User: How can a nanobody grip a site where acidic and basic side chains sit among small polar and greasy ones? The target is a viral NlpC/P60 domain-containing protein.

Target: MQAEEIVTLARSWIGTPYHNMAAAKGKGCDCLGLLRGVFAEVNGTLITSPSYKGRPPRISTGRETMLQAAKQYLVEAPRATRGPGVVLVFRTHPKLVAWHCGIMTNETDMVHSHSGREVYEVTLGERWEPKVVGAFKFPRIKD

Starting nanobody: QVQLQESGGGLVQAGGSLRLSCAASGNDFSNKLMGWYRQAPGKEREFVAAITSDGTTNYADSVKGRFTISRDNAKNTVYLQMNSLKPEDTAVYYCASLVSRYWGQGTQVTVSS

Co-folded model of the target and the binder:
């Protein structure tokens, strides 16, 4: 039941322009901002984030802060986990810190905010599937 | 607290239509994700449709193209227009505030063959 709610909320962000560090539906967000915004709609609390650059740091000098935050605020699942409401974290280059995320809407598609693009829904496919480094679920709200 | 009351259920022949209404009272309805669920005898409650405060909708595959969820924020009311009804749609239909987890009492929909 919570999965369909998360999907509905994530899709309501489609068309939101890209803005680094923003988390305002219809006004601006980045990939983490989309996730923070949906989390707030589900849980009532907007998770604050320290300032960060829109580009990933190198693994040699940076820290996996996106994966660490995902482990802190979400429920880690096996990396192969797919399905509606699953949060995926991506490493787009092997020498860079994992710096992209999206919210799945079904077994194959996600909603995400990607630099230079408004929020949109896309099939993972060969572009994104090999880049997944983590899968997470929203914490279950106790009924 | 939110109180939800469904109406508009009944008996209808297959191929027919019904419109369900859900009146909400209480706190800020206009910012709530609202939805419809149904439960047939001997089955688990299943998702039917949801609508955000800004009008984004989502539907179960089994009802897509036949059912339409809508809302009137001025009246604090959510609607479910059900067309091309099938016997498989027979269930108690529940309105819900999906983030706050408030449920209505349910309204029976029975589709005869």
């Amino acid at each position: 039941m919570q999965a369909e709610e998360i999907v509905t909320l994530a899709r309501s962000w489609i068309g939101t322009p890209y803005h680094n560090m923003a988390a305002a539906k219809g006004k601006g967000c980045d990939c983490l901002g989309l996730l923070r915004g949906v989390f707030a709609e589900v849980n009532g609390t907007l998770i604050t984030s320290p300032s960060y650059k829109g580009r990933p740091p190198r693994i040699s000098t940076g820290r996996e802060t996106m994966l660490q935050a995902a482990k802190q605020y979400l429920v880690e699942a096996p990396r192969a986990t797919r399905g509606p409401g699953v949060v995926l974290v991506f490493r787009t280059h092997p020498k860079l810190v994992a710096w992209h995320c999206g919210i799945m809407t079904n077994e194959t598609d996600m909603v995400h905010s990607h630099s230079g693009r408004e929020v949109y829904e896309v099939t993972l496919g060969e572009r994104w599937e090999p880049k997944v480094v983590g899968a997470f679920k929203f914490p279950r709200i106790k009924d | 607290q939110v109180q939800l009351q469904e109406s508009g259920g009944g008996l209808v022949q297959a191929g027919g239509s019904l419109r369900l209404s859900c009146a909400a009272s209480g706190n800020d309805f206009s910012n709530k994700l609202m939805g419809w669920y149904r439960q047939a005898p001997g089955k688990e409650r299943e998702f039917v449709a949801a609508i955000t405060s800004d009008g984004t909708t989502n539907y179960a595959d089994s009802v897509k193209g036949r059912f339409t969820i809508s809302r009137d924020n001025a009246k604090n009311t959510v609607y479910l227009q059900m067309n091309s009804l099938k016997p498989e749609d027979t269930a108690v239909y529940y309105c819900a505030s999906l983030v706050s987890r408030y449920w209505g009492q349910g309204t029976q929909v029975t589709v005869s063959s």

Expert: It must pair charges while fitting closely around their neighbors. Every structure and binding effect here is computed, not measured. Numbering runs sequentially along each chain, not by an antibody scheme. Initially, the binder's L33, T52, T56 and N58 line a target helix from E5 to S12, while CDR3 reaches E5, V42 and D143. Each mutant is compared with the incumbent, the best design so far.

User: Is the L98I mutant predicted to be stronger or weaker than the incumbent?

Expert: Much weaker. L98, in CDR3, rests against the target's E5, and with isoleucine no reliable complex emerges. Branching nearer the backbone may suit this loop poorly.

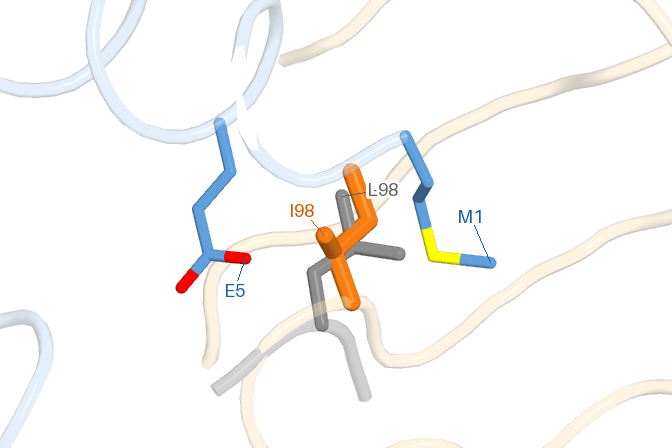
L98I near the target's M1 and E5, with the old side chain gray, the new one orange and target residues blue. The close-ups each come from a single predicted structure, whose polar contacts are dashed; the description keeps to bonds found in a majority of the models.

User: Up, down or flat: predicted binding after L33F+D54E+R101S?

Expert: Far down. The binder's L33 lies on E5, T8 and L9, D54 grazes S12 and K25, and R101 pairs with E5 and D143. The mutant's placement is uncertain, and no single substitution can be blamed.

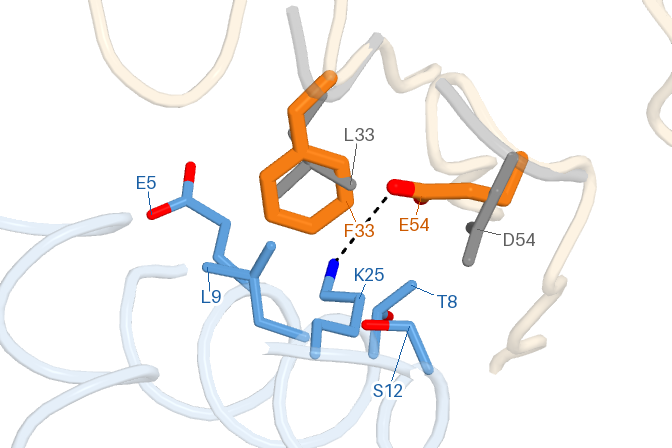
L33F+D54E beside the target's E5, T8, L9, S12 and K25.

User: Does D54L weaken the modelled interaction?

Expert: Yes, it weakens it, leaving no dependable binding geometry. D54 in CDR2 only brushes the target, but its negative charge may be useful near the target's K25.

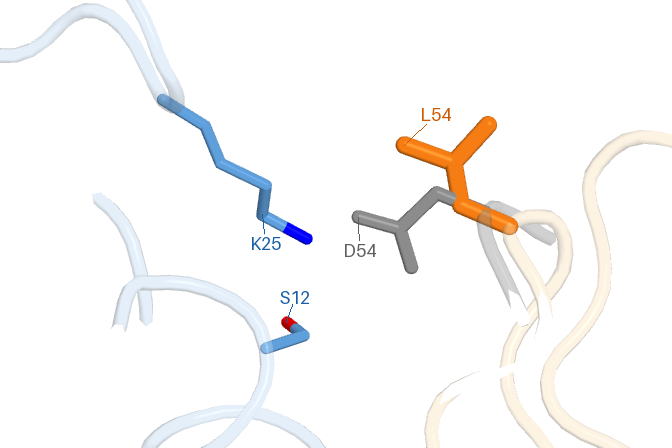
D54L with the target's S12 and K25.

User: Is binding expected to be better with R101Y?

Expert: No, far worse. The model cannot settle on a complex, and tyrosine lacks the charge behind this CDR3 arginine's salt bridges to the target's E5 and D143.

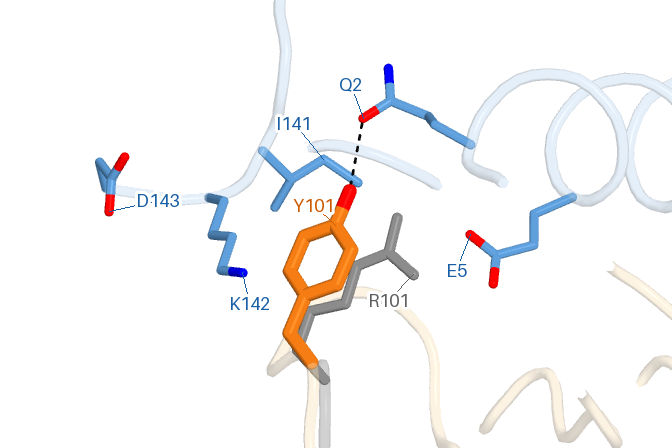
R101Y among the target's E5, I141 and D143.

User: Is L98K+V99H+R101N a poorer binder in the predictions?

Expert: Yes, much poorer, with no trustworthy placement. It replaces the CDR3 residues touching the target's E5, V42 and D143 together. The added lysine evidently does not compensate.

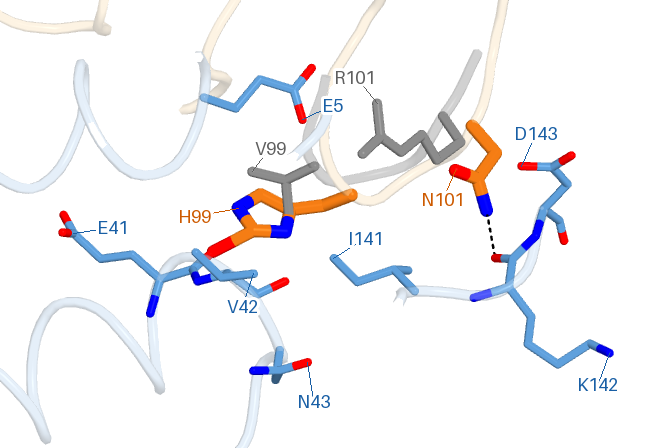
V99H+R101N near the target's E5, V42 and D143.

User: Does R101G make the binder less effective, as modelled?

Expert: Yes, far less, and its position becomes uncertain. Glycine removes the side chain that pairs with the target's E5 and D143. Since large and tiny replacements both suffer, the missing charge is a likely cause.

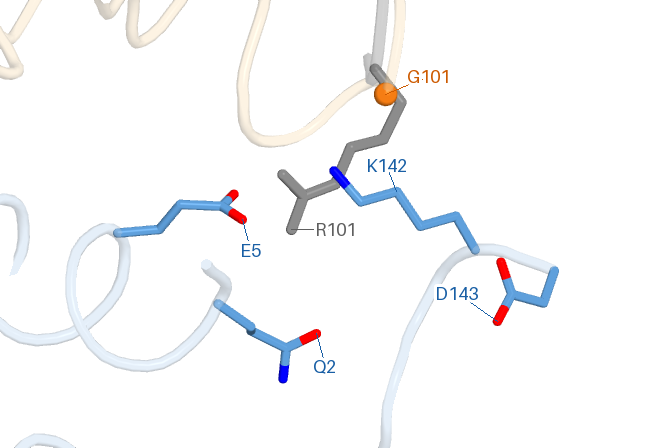
R101G with the target's E5, K142 and D143.

User: Which describes L98R in the predictions, stronger or weaker?

Expert: Neither; it is about equivalent. R98 keeps leucine's packing on the target's E5 and adds a salt bridge to it, but R101 loses its own bridge to E5. That looks like an even trade, and the starting design stays.

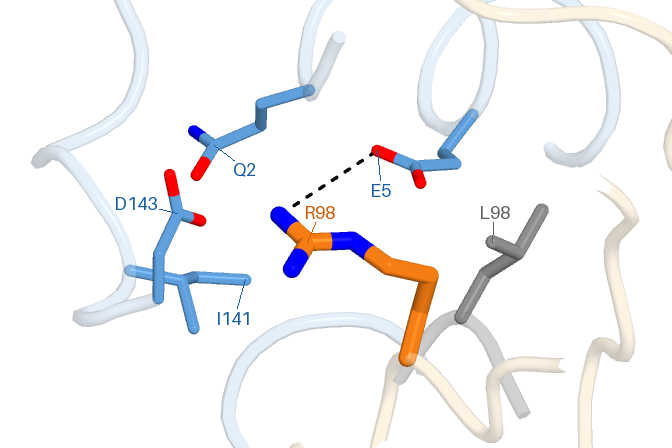
L98R beside the target's Q2, E5 and D143.

User: Is computed binding up, down or flat after T52N?

Expert: Sharply down, without a credible complex. T52 in CDR2 nestles against the target's T8, L9 and S12. Asparagine is more polar and lacks threonine's methyl group, so it probably fits that patch badly.

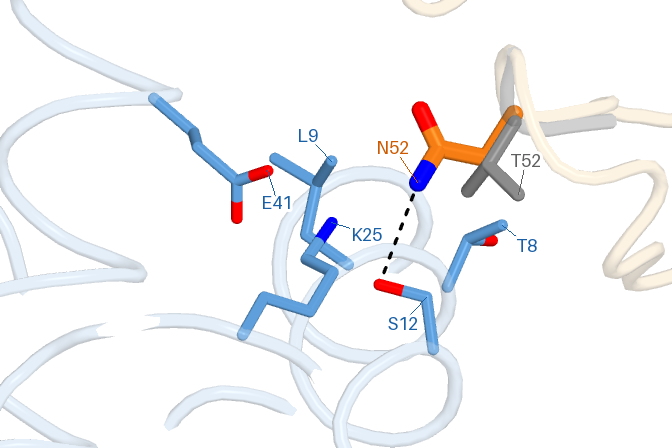
T52N facing the target's T8, L9 and S12.

User: Does K32N+L98I+V99P weaken the predicted interaction?

Expert: No, it tightens greatly, and this mutant becomes the incumbent. I98 touches the target's V42 as well as E5, and position 99 moves from V42 to N43 and G44. Position 32 has no lasting contact before or after. The binder's D54 gains a salt bridge to K25, while L33 and A50 leave T8. Proline may stiffen CDR3 into a shape that suits isoleucine, but the credit cannot be divided. L98I alone fares badly, so context matters.

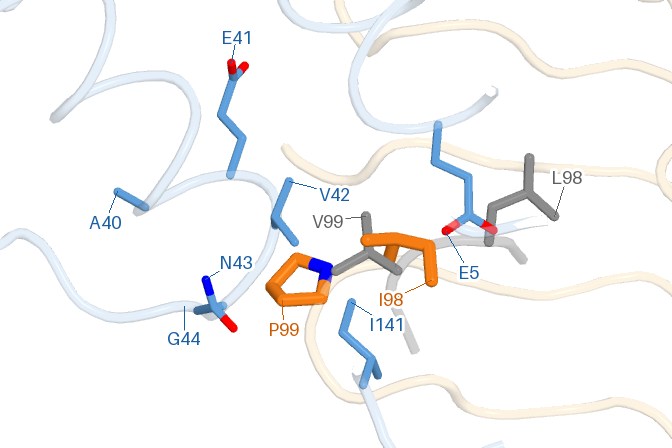
L98I+V99P against the target's E5, V42, N43 and G44.

User: Does the binder do better with N31L in the model?

Expert: Yes, better, and the substitution is carried forward. Neither residue at this CDR1 position holds on to the target. However, neighboring N32 now lies against the target's E41 and hydrogen-bonds to its backbone, and L33 regains T8. The benefit seems indirect, perhaps through the loop's shape.

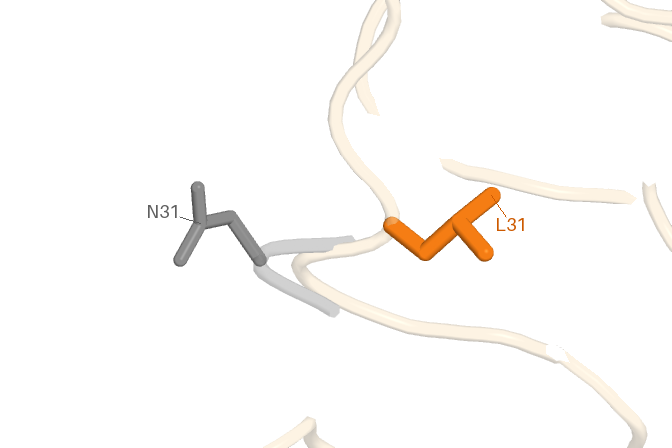
N31L, with the old binder laid onto the new pose and no target residue close enough to draw.

User: Is I98Y predicted to be a poorer binder than the incumbent?

Expert: No, roughly equivalent, so I98 stays. Tyrosine hydrogen-bonds to the target's E5 and exchanges V42 packing for I141. The binder's Y37 gains contact with E5, and S100 and R101 bond to the backbones of V42 and I141, but R101 loses its E5 salt bridge. Gains and losses apparently cancel.

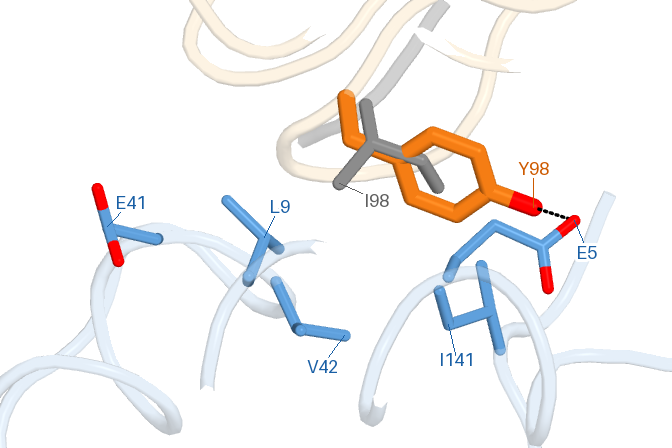
I98Y among the target's E5, V42 and I141.

User: Does I98L+P99F+R101A leave the binder less effective in the predictions?

Expert: Yes, much less, with no convincing placement. It alters the residues touching the target's V42, N43 and G44 and removes the arginine lying on E5 and I141. Losing that charge could suffice, but it is not isolated here.

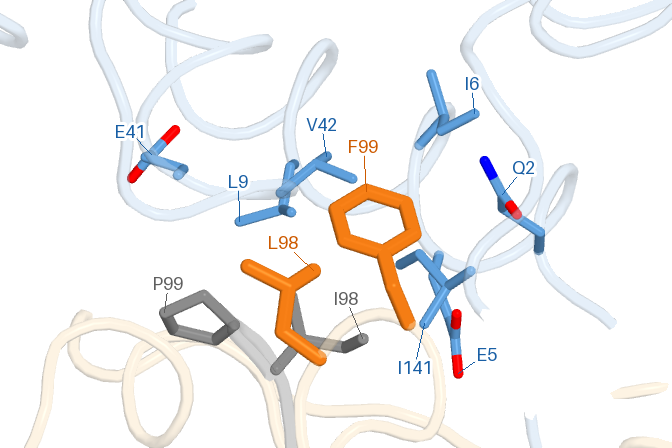
I98L+P99F near the target's E5, E41 and V42, with the mutant laid onto the earlier design's pose.

User: Does N58Y come out stronger or weaker in the model?

Expert: Far weaker. N58 in CDR2 sits against the target's T8 and hydrogen-bonds to it, whereas the mutant finds no reliable fit. A ring may be too bulky so close to the helix.

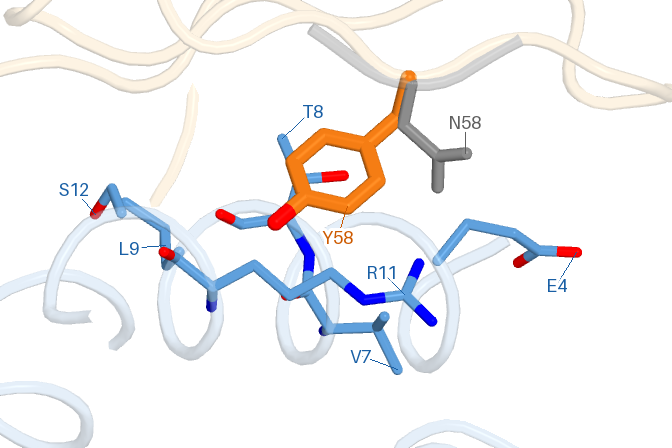
N58Y beside the target's E4, T8 and R11, with the mutant laid onto the earlier design's pose.

User: Up, down or flat: expected binding after N32Y+P99R+S100G?

Expert: Far down. Position 32 leaves the target's E41 to touch L9 and hydrogen-bond to K25. R99 forms a salt bridge with E41 in place of proline's packing on N43 and G44, and position 100 still makes no stable contact. The binder's T52 loses T8, L9 and S12, which may outweigh the new bonds.

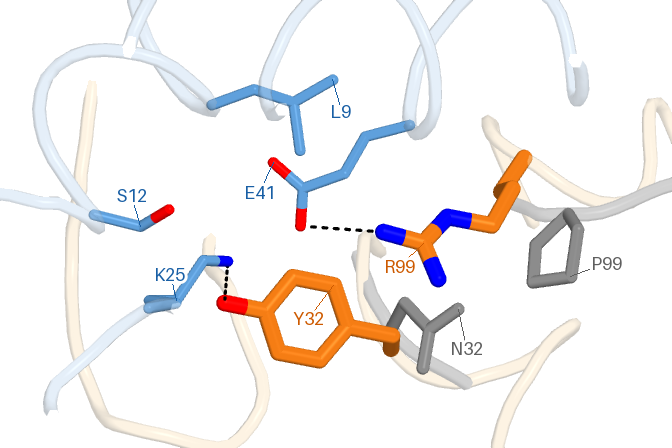
N32Y+P99R near the target's L9, K25 and E41, with the old binder laid onto the new pose.

User: Does T56I weaken the computed interaction?

Expert: Yes, it weakens it. Both side chains at this CDR2 position lie against the target's R11 and S12, so the contacts do not explain the drop. Threonine's hydroxyl may suit these polar neighbors better.

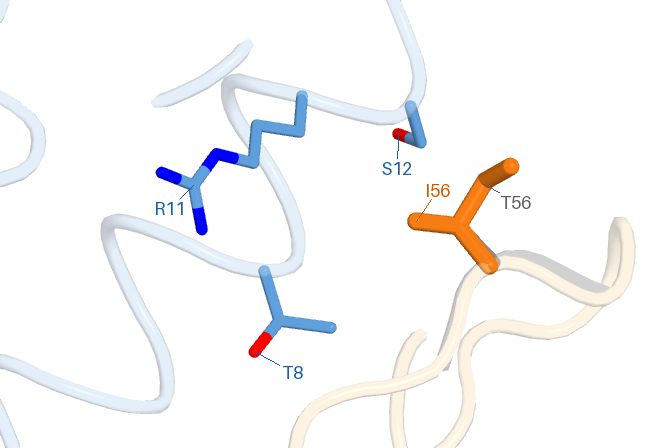
T56I with the target's T8, R11 and S12.

User: Is binding predicted to improve with T52N+P99R+R101K?

Expert: No, it is far worse. The binder shifts, and N52 only skims the target's T8, L9 and S12. R99 leaves N43 and G44 for a salt bridge with E5 and a bond to the E41 backbone, while K101 touches D143 instead of E5 and I141. The binder's Y37 gains E4, but N32 loses E41 and L33 loses L9. T52N already hurts alone, so lysine cannot be judged separately.

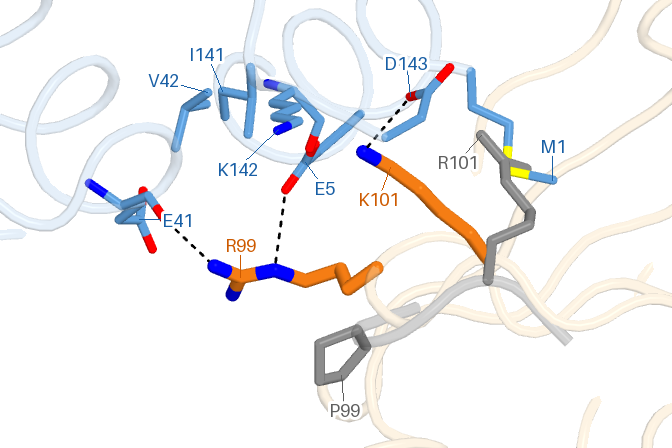
P99R+R101K near the target's E5, E41 and D143, with the old binder laid onto the new pose.

User: Which design is best overall?

Expert: The one carrying N31L+K32N+L98I+V99P, predicted to bind far better than the start, with a confidently modelled interface.

Its sequence: QVQLQESGGGLVQAGGSLRLSCAASGNDFSLNLMGWYRQAPGKEREFVAAITSDGTTNYADSVKGRFTISRDNAKNTVYLQMNSLKPEDTAVYYCASIPSRYWGQGTQVTVSS

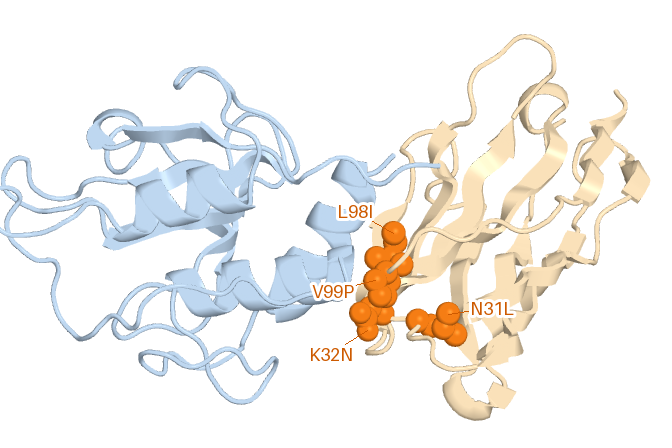
The final complex, with the target pale blue, the binder pale orange and side chains that differ from the start as orange spheres.

User: What does this target want from a binder?

Expert: The predictions favor compact side chains along the target's helix: L33 and T52 over T8 and L9, N58 bonding to T8, and T56 beside R11 and S12. They also favor complementary charges, with D54 opposite the target's K25 and R101 by E5 and its acidic surroundings. The binder's framework residues Y37, R45, F47 and W103 cover the target's M1 and E4.

In the loops, the favored combination puts I98 on the target's V42, P99 on N43 and G44, and N32 at the E41 backbone, apparently helped by L31. Position 98 tolerates arginine or tyrosine in the settings tried, without gain.

The predictions argue against uncharged residues at binder position 101, asparagine at 52, tyrosine at 58, and greasy replacements at 54 or 56. New salt bridges do not appear to pay when packing against the helix is lost.